# A nanobody against a bacterial DUF192 domain-containing protein

Target sequence: MKIRTHLKSGMKLVDMKLCGTSLQVEVASTPAEKQKGLMFRQALPENQGMLFRFNKPQQVSFWMDNTAIPLDVGFFTGDGKLREVHSLKPFDLNSVSSKRKDIQYALEVNRGWFKHHCQ

Starting nanobody, numbered sequentially along the chain: QVQLVESGGGLVQAGGSLRLSCAASGRSVSLYHVAWFRQAPGKEREFVAAVLRDGTTIYADSVKGRFTISRDNAKNTVFLQMNSLKPEDTAVYYCAAMNYNYWSQDDDDYQYWGQGTQVTVSS

All structures and binding outcomes here are computed predictions, untested by experiment.

## Round 1: serine 104 to tryptophan, aspartate 109 to methionine

Built from the starting sequence, this variant was predicted to be a far weaker binder. In the nanobody's CDR3 loop, Ser104 had rested against target Phe54 and Asp109 had formed a salt bridge with target Lys34. The swaps added bulk and removed that charge, and no reliable binding pose emerged.

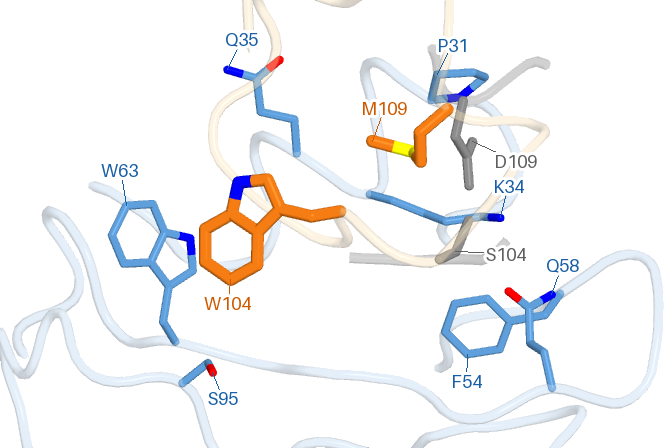
The Trp104 and Met109 swaps near target Phe54 and Lys34, with old side chains gray, new ones orange and target residues blue. The close-ups each come from a single predicted structure, whose polar contacts are dashed; the description keeps to bonds found in a majority of the models.

## Round 2: aspartate 54 to serine, isoleucine 58 to valine, tyrosine 100 to valine

With these swaps, the binder underperformed the parent sequence in the prediction. In CDR2, Ser54 lost aspartate's hydrogen bonds to target Ser95, while Val58 stayed peripheral. In CDR3, Val100 still lay against target Gln35 but could not reproduce tyrosine's hydrogen bond. Binder Arg53 also lost its salt bridge to target Asp65, so the cost may have been spread across several polar contacts.

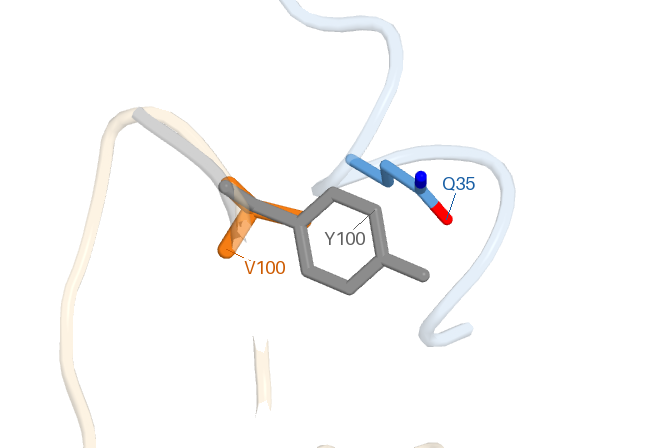
Tyrosine 100 to valine, beside target Gln35.

## Round 3: asparagine 101 to aspartate, tyrosine 102 to methionine

Predicted affinity came out far behind that of the parent sequence. Binder Asn101 had hydrogen-bonded to the backbone of target Trp63 and Asp65, and Tyr102 had nestled among target Lys34, Gln35, Phe54 and Phe62. The variant could not be placed confidently, perhaps because it brought a negative charge near Asp65, removed an aromatic ring, or both.

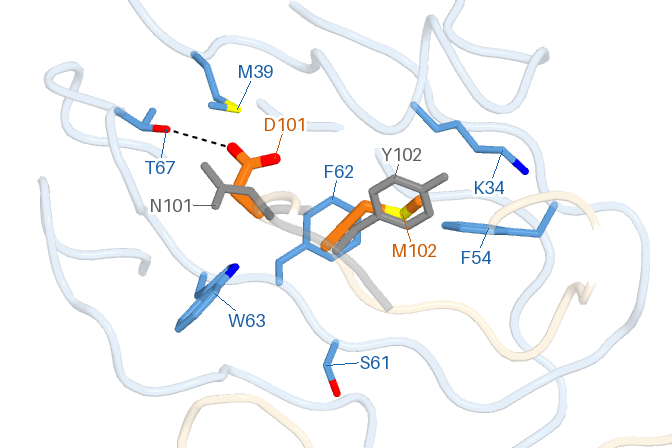
The Asp101 and Met102 swaps, with target Met39, Phe54, Phe62 and Trp63.

## Round 4: leucine 52 to threonine, tyrosine 102 to histidine, aspartate 106 to glutamate

This variant was modelled as a much weaker binder than the parent sequence, with no dependable pose. Binder Leu52 had leaned on target Trp63, and Asp106 had hydrogen-bonded to target Asn55 and Gln58. Histidine's smaller, more polar ring may have suited the target's phenylalanines poorly, though any of the swaps could have contributed.

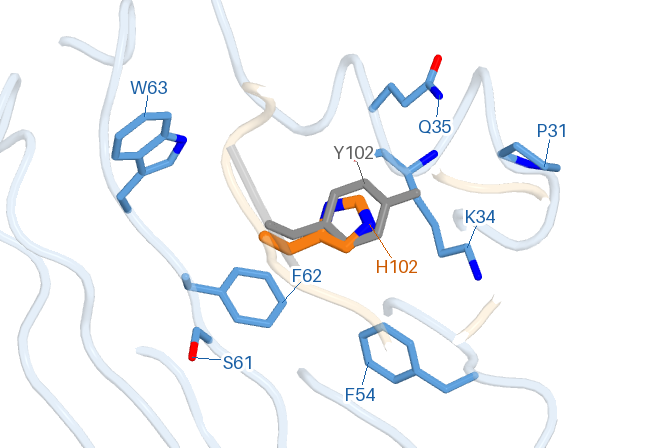
Tyrosine 102 to histidine, near target Lys34, Phe54 and Phe62.

## Round 5: isoleucine 58 to glutamate

With Glu58 in place, the binder was predicted to underperform the parent sequence. Isoleucine had grazed target Gln59 and Ser61, whereas glutamate grazed only Gln59. So small a change in contacts did not clearly explain the loss.

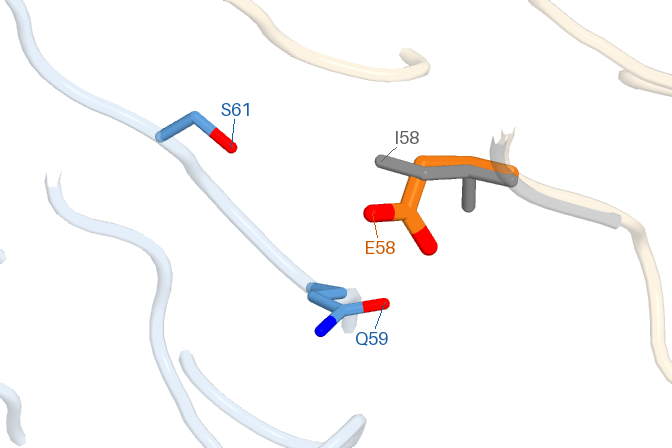
Isoleucine 58 to glutamate, near target Gln59 and Ser61.

## Round 6: isoleucine 58 to phenylalanine

The computed affinity of this variant came out ahead, and it became the parent sequence. Where isoleucine had only brushed target Gln59, phenylalanine packed against it. The broad ring probably covered a surface that isoleucine, valine and glutamate hardly engaged.

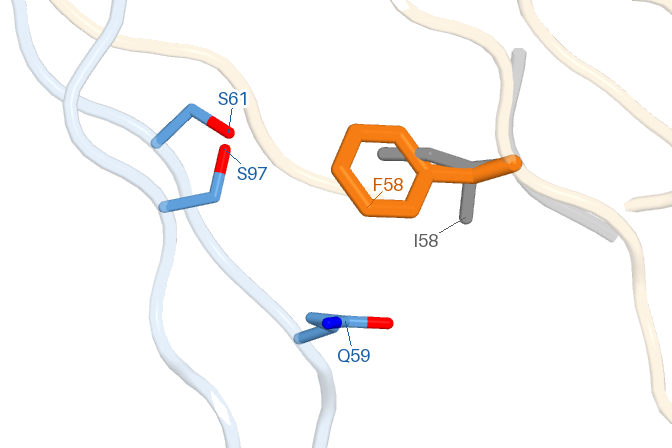
Isoleucine 58 to phenylalanine, with target Gln59, Ser61 and Ser97.

## Round 7: arginine 53 to lysine, threonine 56 to serine, phenylalanine 58 to leucine

Built from the new parent sequence, this variant was the weaker predicted binder. Lys53 kept arginine's charge but lost its salt bridge to target Asp65, and Leu58 gave up the ring's packing on target Gln59. Ser56, like threonine, only skimmed target Ser95. A new salt bridge between binder Asp106 and target Lys34 apparently did not compensate.

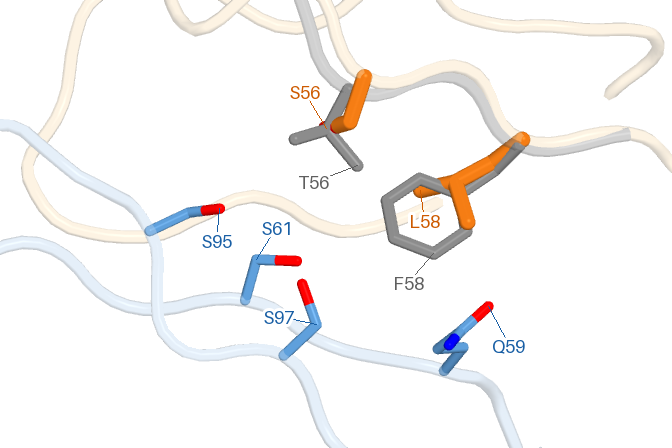
The Leu58 and Ser56 swaps, near target Gln59 and Ser95.

## Round 8: tyrosine 100 to threonine, tyrosine 102 to tryptophan, aspartate 108 to leucine

Carrying these swaps, the binder underperformed the parent sequence by a wide predicted margin. Trp102 kept tyrosine's packing, reached target Phe52 and hydrogen-bonded to the backbone of target Lys34. However, Thr100 lost the hydrogen bond to target Gln35, and Leu108 lost both the bond to target Asn55 and close contact with Pro31. Extra contacts at one position did not guarantee a better interface.

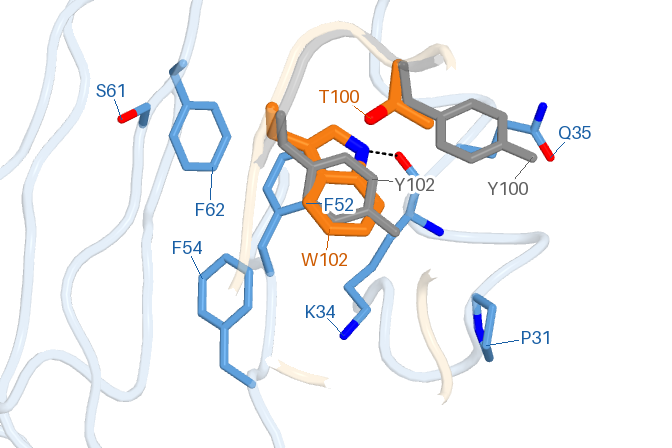
The Trp102 and Thr100 swaps, with target Lys34, Gln35, Phe52 and Phe62.

## Round 9: aspartate 54 to asparagine, tyrosine 102 to proline, serine 104 to glutamine

Modelled affinity fell far behind that of the parent sequence, and the pose became uncertain. The swaps neutralized the binder's partner for target Ser95, removed the ring beside target Phe54 and Phe62, and lengthened Ser104. Proline also restricts the backbone and may have distorted CDR3.

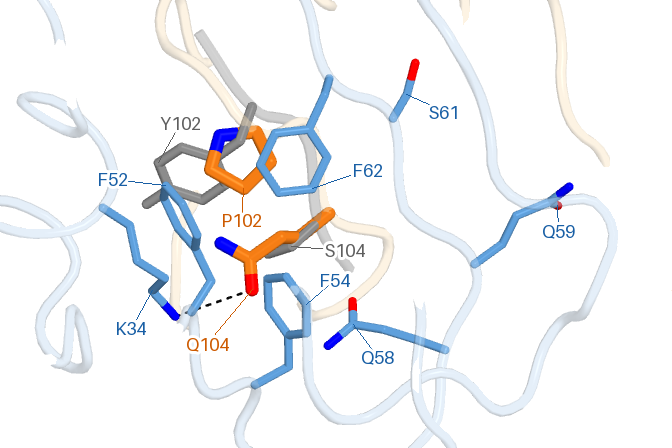
The Pro102 and Gln104 swaps, near target Phe54, Gln58 and Phe62.

## Round 10: aspartate 106 to threonine

This variant was predicted to bind far more weakly than the parent sequence. Binder Asp106 had packed against target Phe54 and Asn55, hydrogen-bonded to the Asn55 backbone and Gln58, and formed a salt bridge with Lys56. Threonine retained only the Gln58 bond. As the sole swap, it showed how much aspartate mattered here, probably because a compact carboxylate can accept hydrogen bonds and pair with a charge at once.

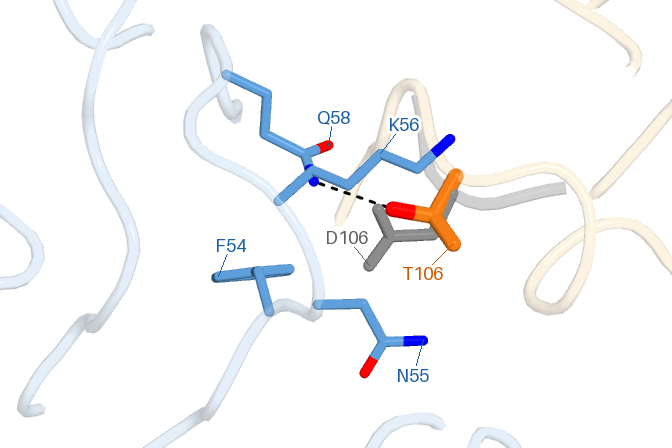
Aspartate 106 to threonine, with target Phe54, Asn55, Lys56 and Gln58.

## Round 11: leucine 52 to proline, tyrosine 102 to arginine, serine 104 to valine

With these swaps, the binder greatly underperformed the parent sequence in the model and had no convincing pose. The original residues had all touched target aromatics: Leu52 at Trp63, and Tyr102 and Ser104 at Phe54. Arginine's charge near target Lys34 was one possible problem, and proline's rigidity another.

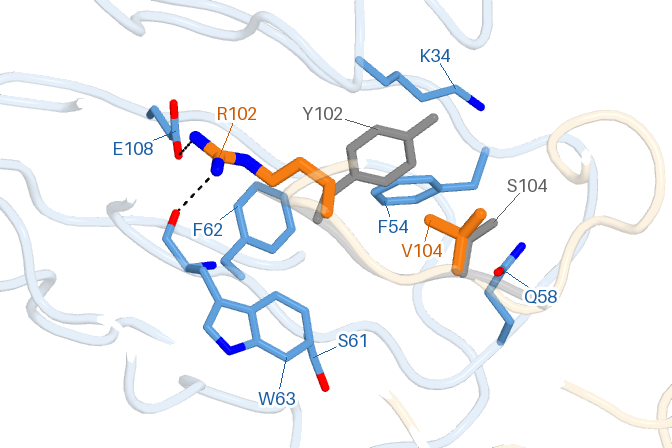
The Arg102 and Val104 swaps, near target Lys34, Phe54 and Phe62.

## Round 12: aspartate 54 to glutamate, tryptophan 103 to leucine

Predicted affinity trailed the parent sequence by a long way, and no trustworthy pose was found. Binder Trp103 had spread over target Gln59, Val60, Ser61 and Trp63, pairing backbones with Ser61. Leucine may have been too small for that surface, while the longer Glu54 may have overshot target Ser95.

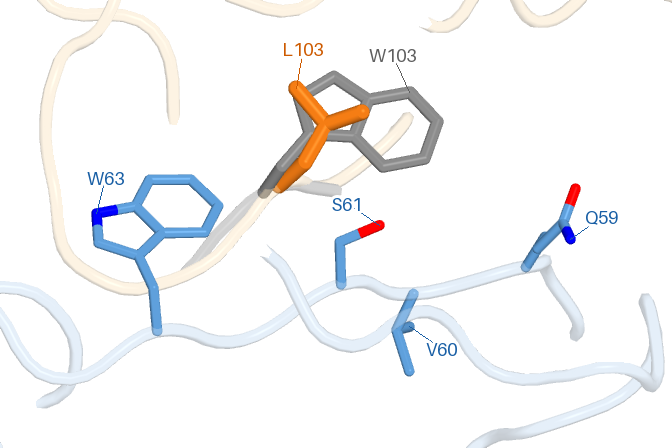
Tryptophan 103 to leucine, with target Gln59, Val60, Ser61 and Trp63.

## Round 13: phenylalanine 58 to asparagine, serine 104 to asparagine, aspartate 109 to tryptophan

This variant was computed to be far weaker than the parent sequence, with its placement unresolved. It gave up the ring on target Gln59 and the charge facing target Lys34, and enlarged the residue against target Phe54. Their separate effects could not be distinguished.

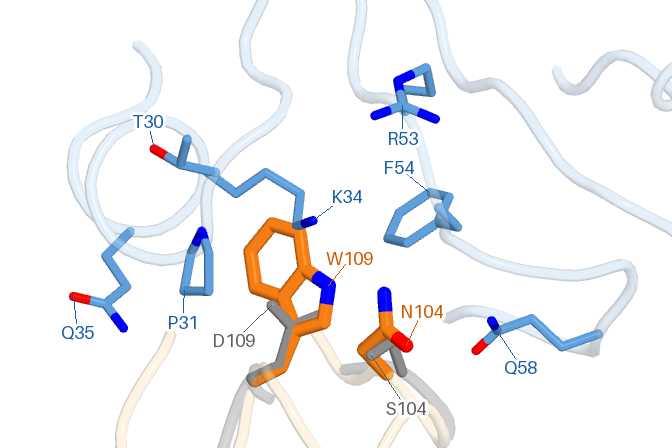
The Trp109 and Asn104 swaps, laid onto the parent sequence's pose near target Lys34 and Phe54.

## Round 14: tyrosine 102 to phenylalanine, aspartate 106 to serine, aspartate 109 to lysine

With these swaps in place, the binder was predicted to fall well short of the parent sequence. Phe102 stayed against target Phe54 and Phe62, trading Lys34 for Phe52. Ser106 made hydrogen bonds but lost the salt bridge to target Lys56, and Lys109 put a like charge beside target Lys34. Losing both aspartates seemed the likeliest cause.

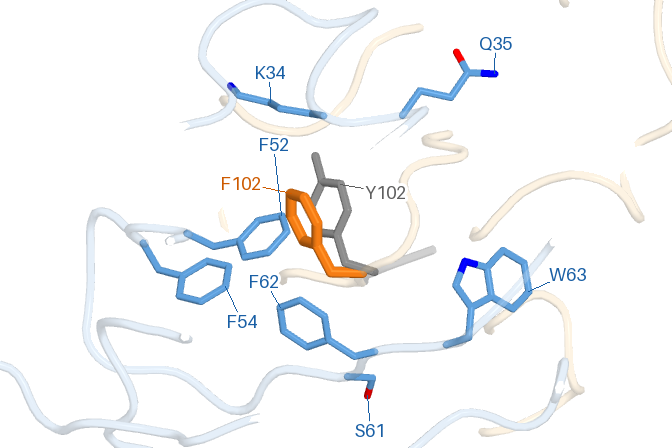
Tyrosine 102 to phenylalanine, among target Phe52, Phe54 and Phe62.

## Round 15: tyrosine 100 to serine, tyrosine 102 to phenylalanine

The predicted affinity of this variant came out ahead, making it the next parent sequence. Phe102 preserved the packing on target Lys34, Phe54 and Phe62, suggesting that tyrosine's hydroxyl was dispensable. Ser100 lost the hydrogen bond to target Gln35, but its backbone bonded to target Trp63, while the backbone of binder Asn99 engaged Gln35. Neither swap could be credited alone.

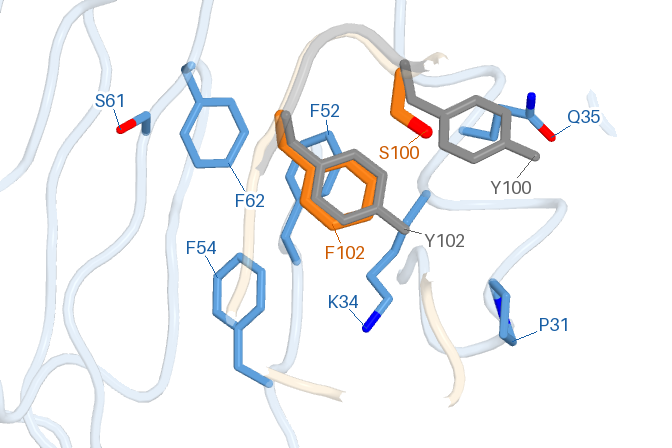
The Phe102 and Ser100 swaps, with target Lys34, Gln35, Phe54 and Phe62.

## Round 16: arginine 53 to valine, serine 104 to threonine, glutamine 111 to leucine

Built from that parent sequence, this variant was a much weaker predicted binder. Val53 lost arginine's packing on target Trp63 and its salt bridge to Asp65, plausibly the main cost. Binder Asn101 also lost a hydrogen bond to Trp63. Thr104 still touched target Phe54, and Leu111 remained marginal.

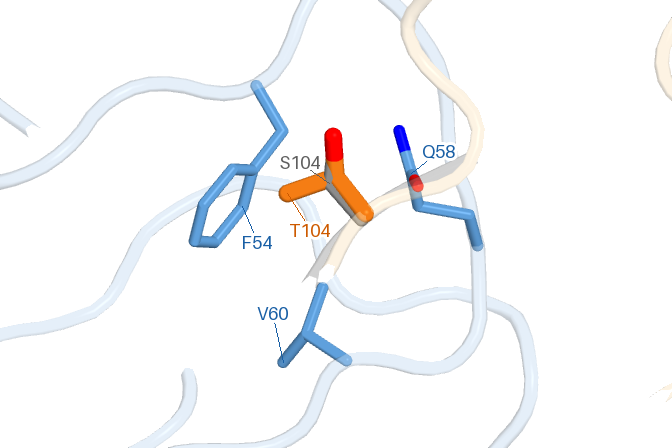
Serine 104 to threonine, near target Phe54, Gln58 and Val60.

## Round 17: valine 34 to threonine, serine 100 to asparagine, asparagine 101 to lysine

With these swaps, the binder was predicted to outperform the parent sequence, and all were kept. Lys101 retained contact with target Met39 and Trp63, gave up Asp65, packed along Gly37, Met64 and Thr67, and formed a salt bridge with Glu108. Its backbone also bonded to target Lys34 and Gln35. Asn100 added packing on Lys34, while CDR1 position 34 made no lasting contact before or after. Lysine's reach and charge offered a plausible explanation, though that swap was never isolated.

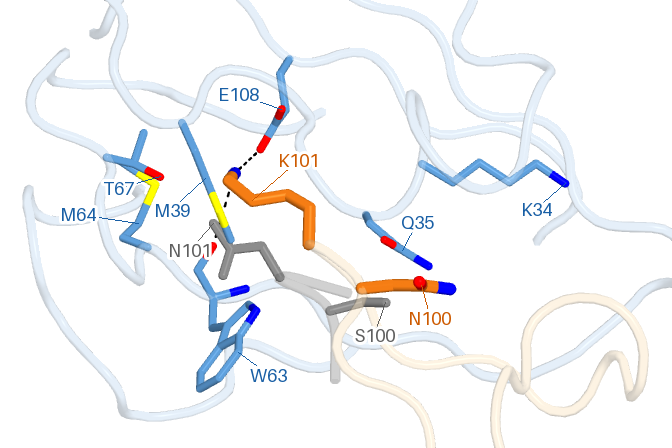
The Lys101 and Asn100 swaps, with target Gln35, Met39, Trp63 and Glu108.

## The resulting design

The best design combined Thr34, Phe58, Asn100, Lys101 and Phe102. It was predicted to bind far better than the starting nanobody, through a confidently modelled interface.

Final sequence: QVQLVESGGGLVQAGGSLRLSCAASGRSVSLYHTAWFRQAPGKEREFVAAVLRDGTTFYADSVKGRFTISRDNAKNTVFLQMNSLKPEDTAVYYCAAMNNKFWSQDDDDYQYWGQGTQVTVSS

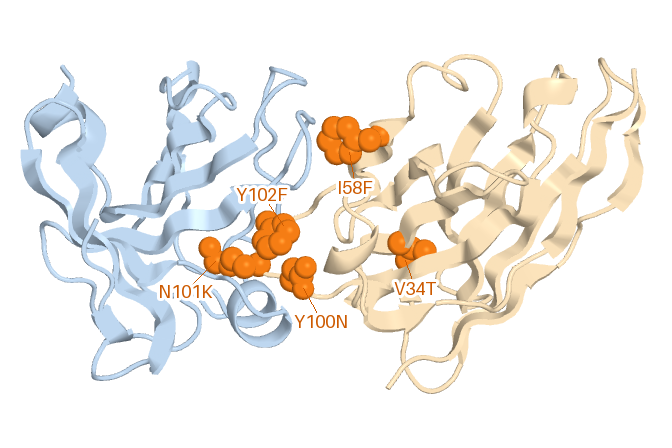
The final complex, with the target pale blue, the binder pale orange and the side chains changed from the start as orange spheres.

## What the target wants from a binder

The predictions favored an interface carried by CDR3 and supported by CDR2. Its aromatic core placed binder Phe102 among target Phe52, Phe54 and Phe62, and binder Trp103 along target Val60 and Ser61, with a small serine at 104. Binder position 58 did best with a ring against target Gln59, and position 100 accommodated a modest polar residue.

Around this core, the favored designs paired binder Lys101 with target Glu108, Arg53 with target Asp65, and Asp109 with target Lys34. Binder Asp54 hydrogen-bonded to target Ser95, and Asp106 to target Asn55 and Gln58.

The predictions argued against replacing those aspartates or Arg53, enlarging Ser104, shrinking Trp103, putting anything but phenylalanine or tyrosine at 102, or facing target Lys34 with a positive charge. The firmest evidence concerned binder positions 58 and 106, which were changed alone; the other preferences were inferred from combined swaps.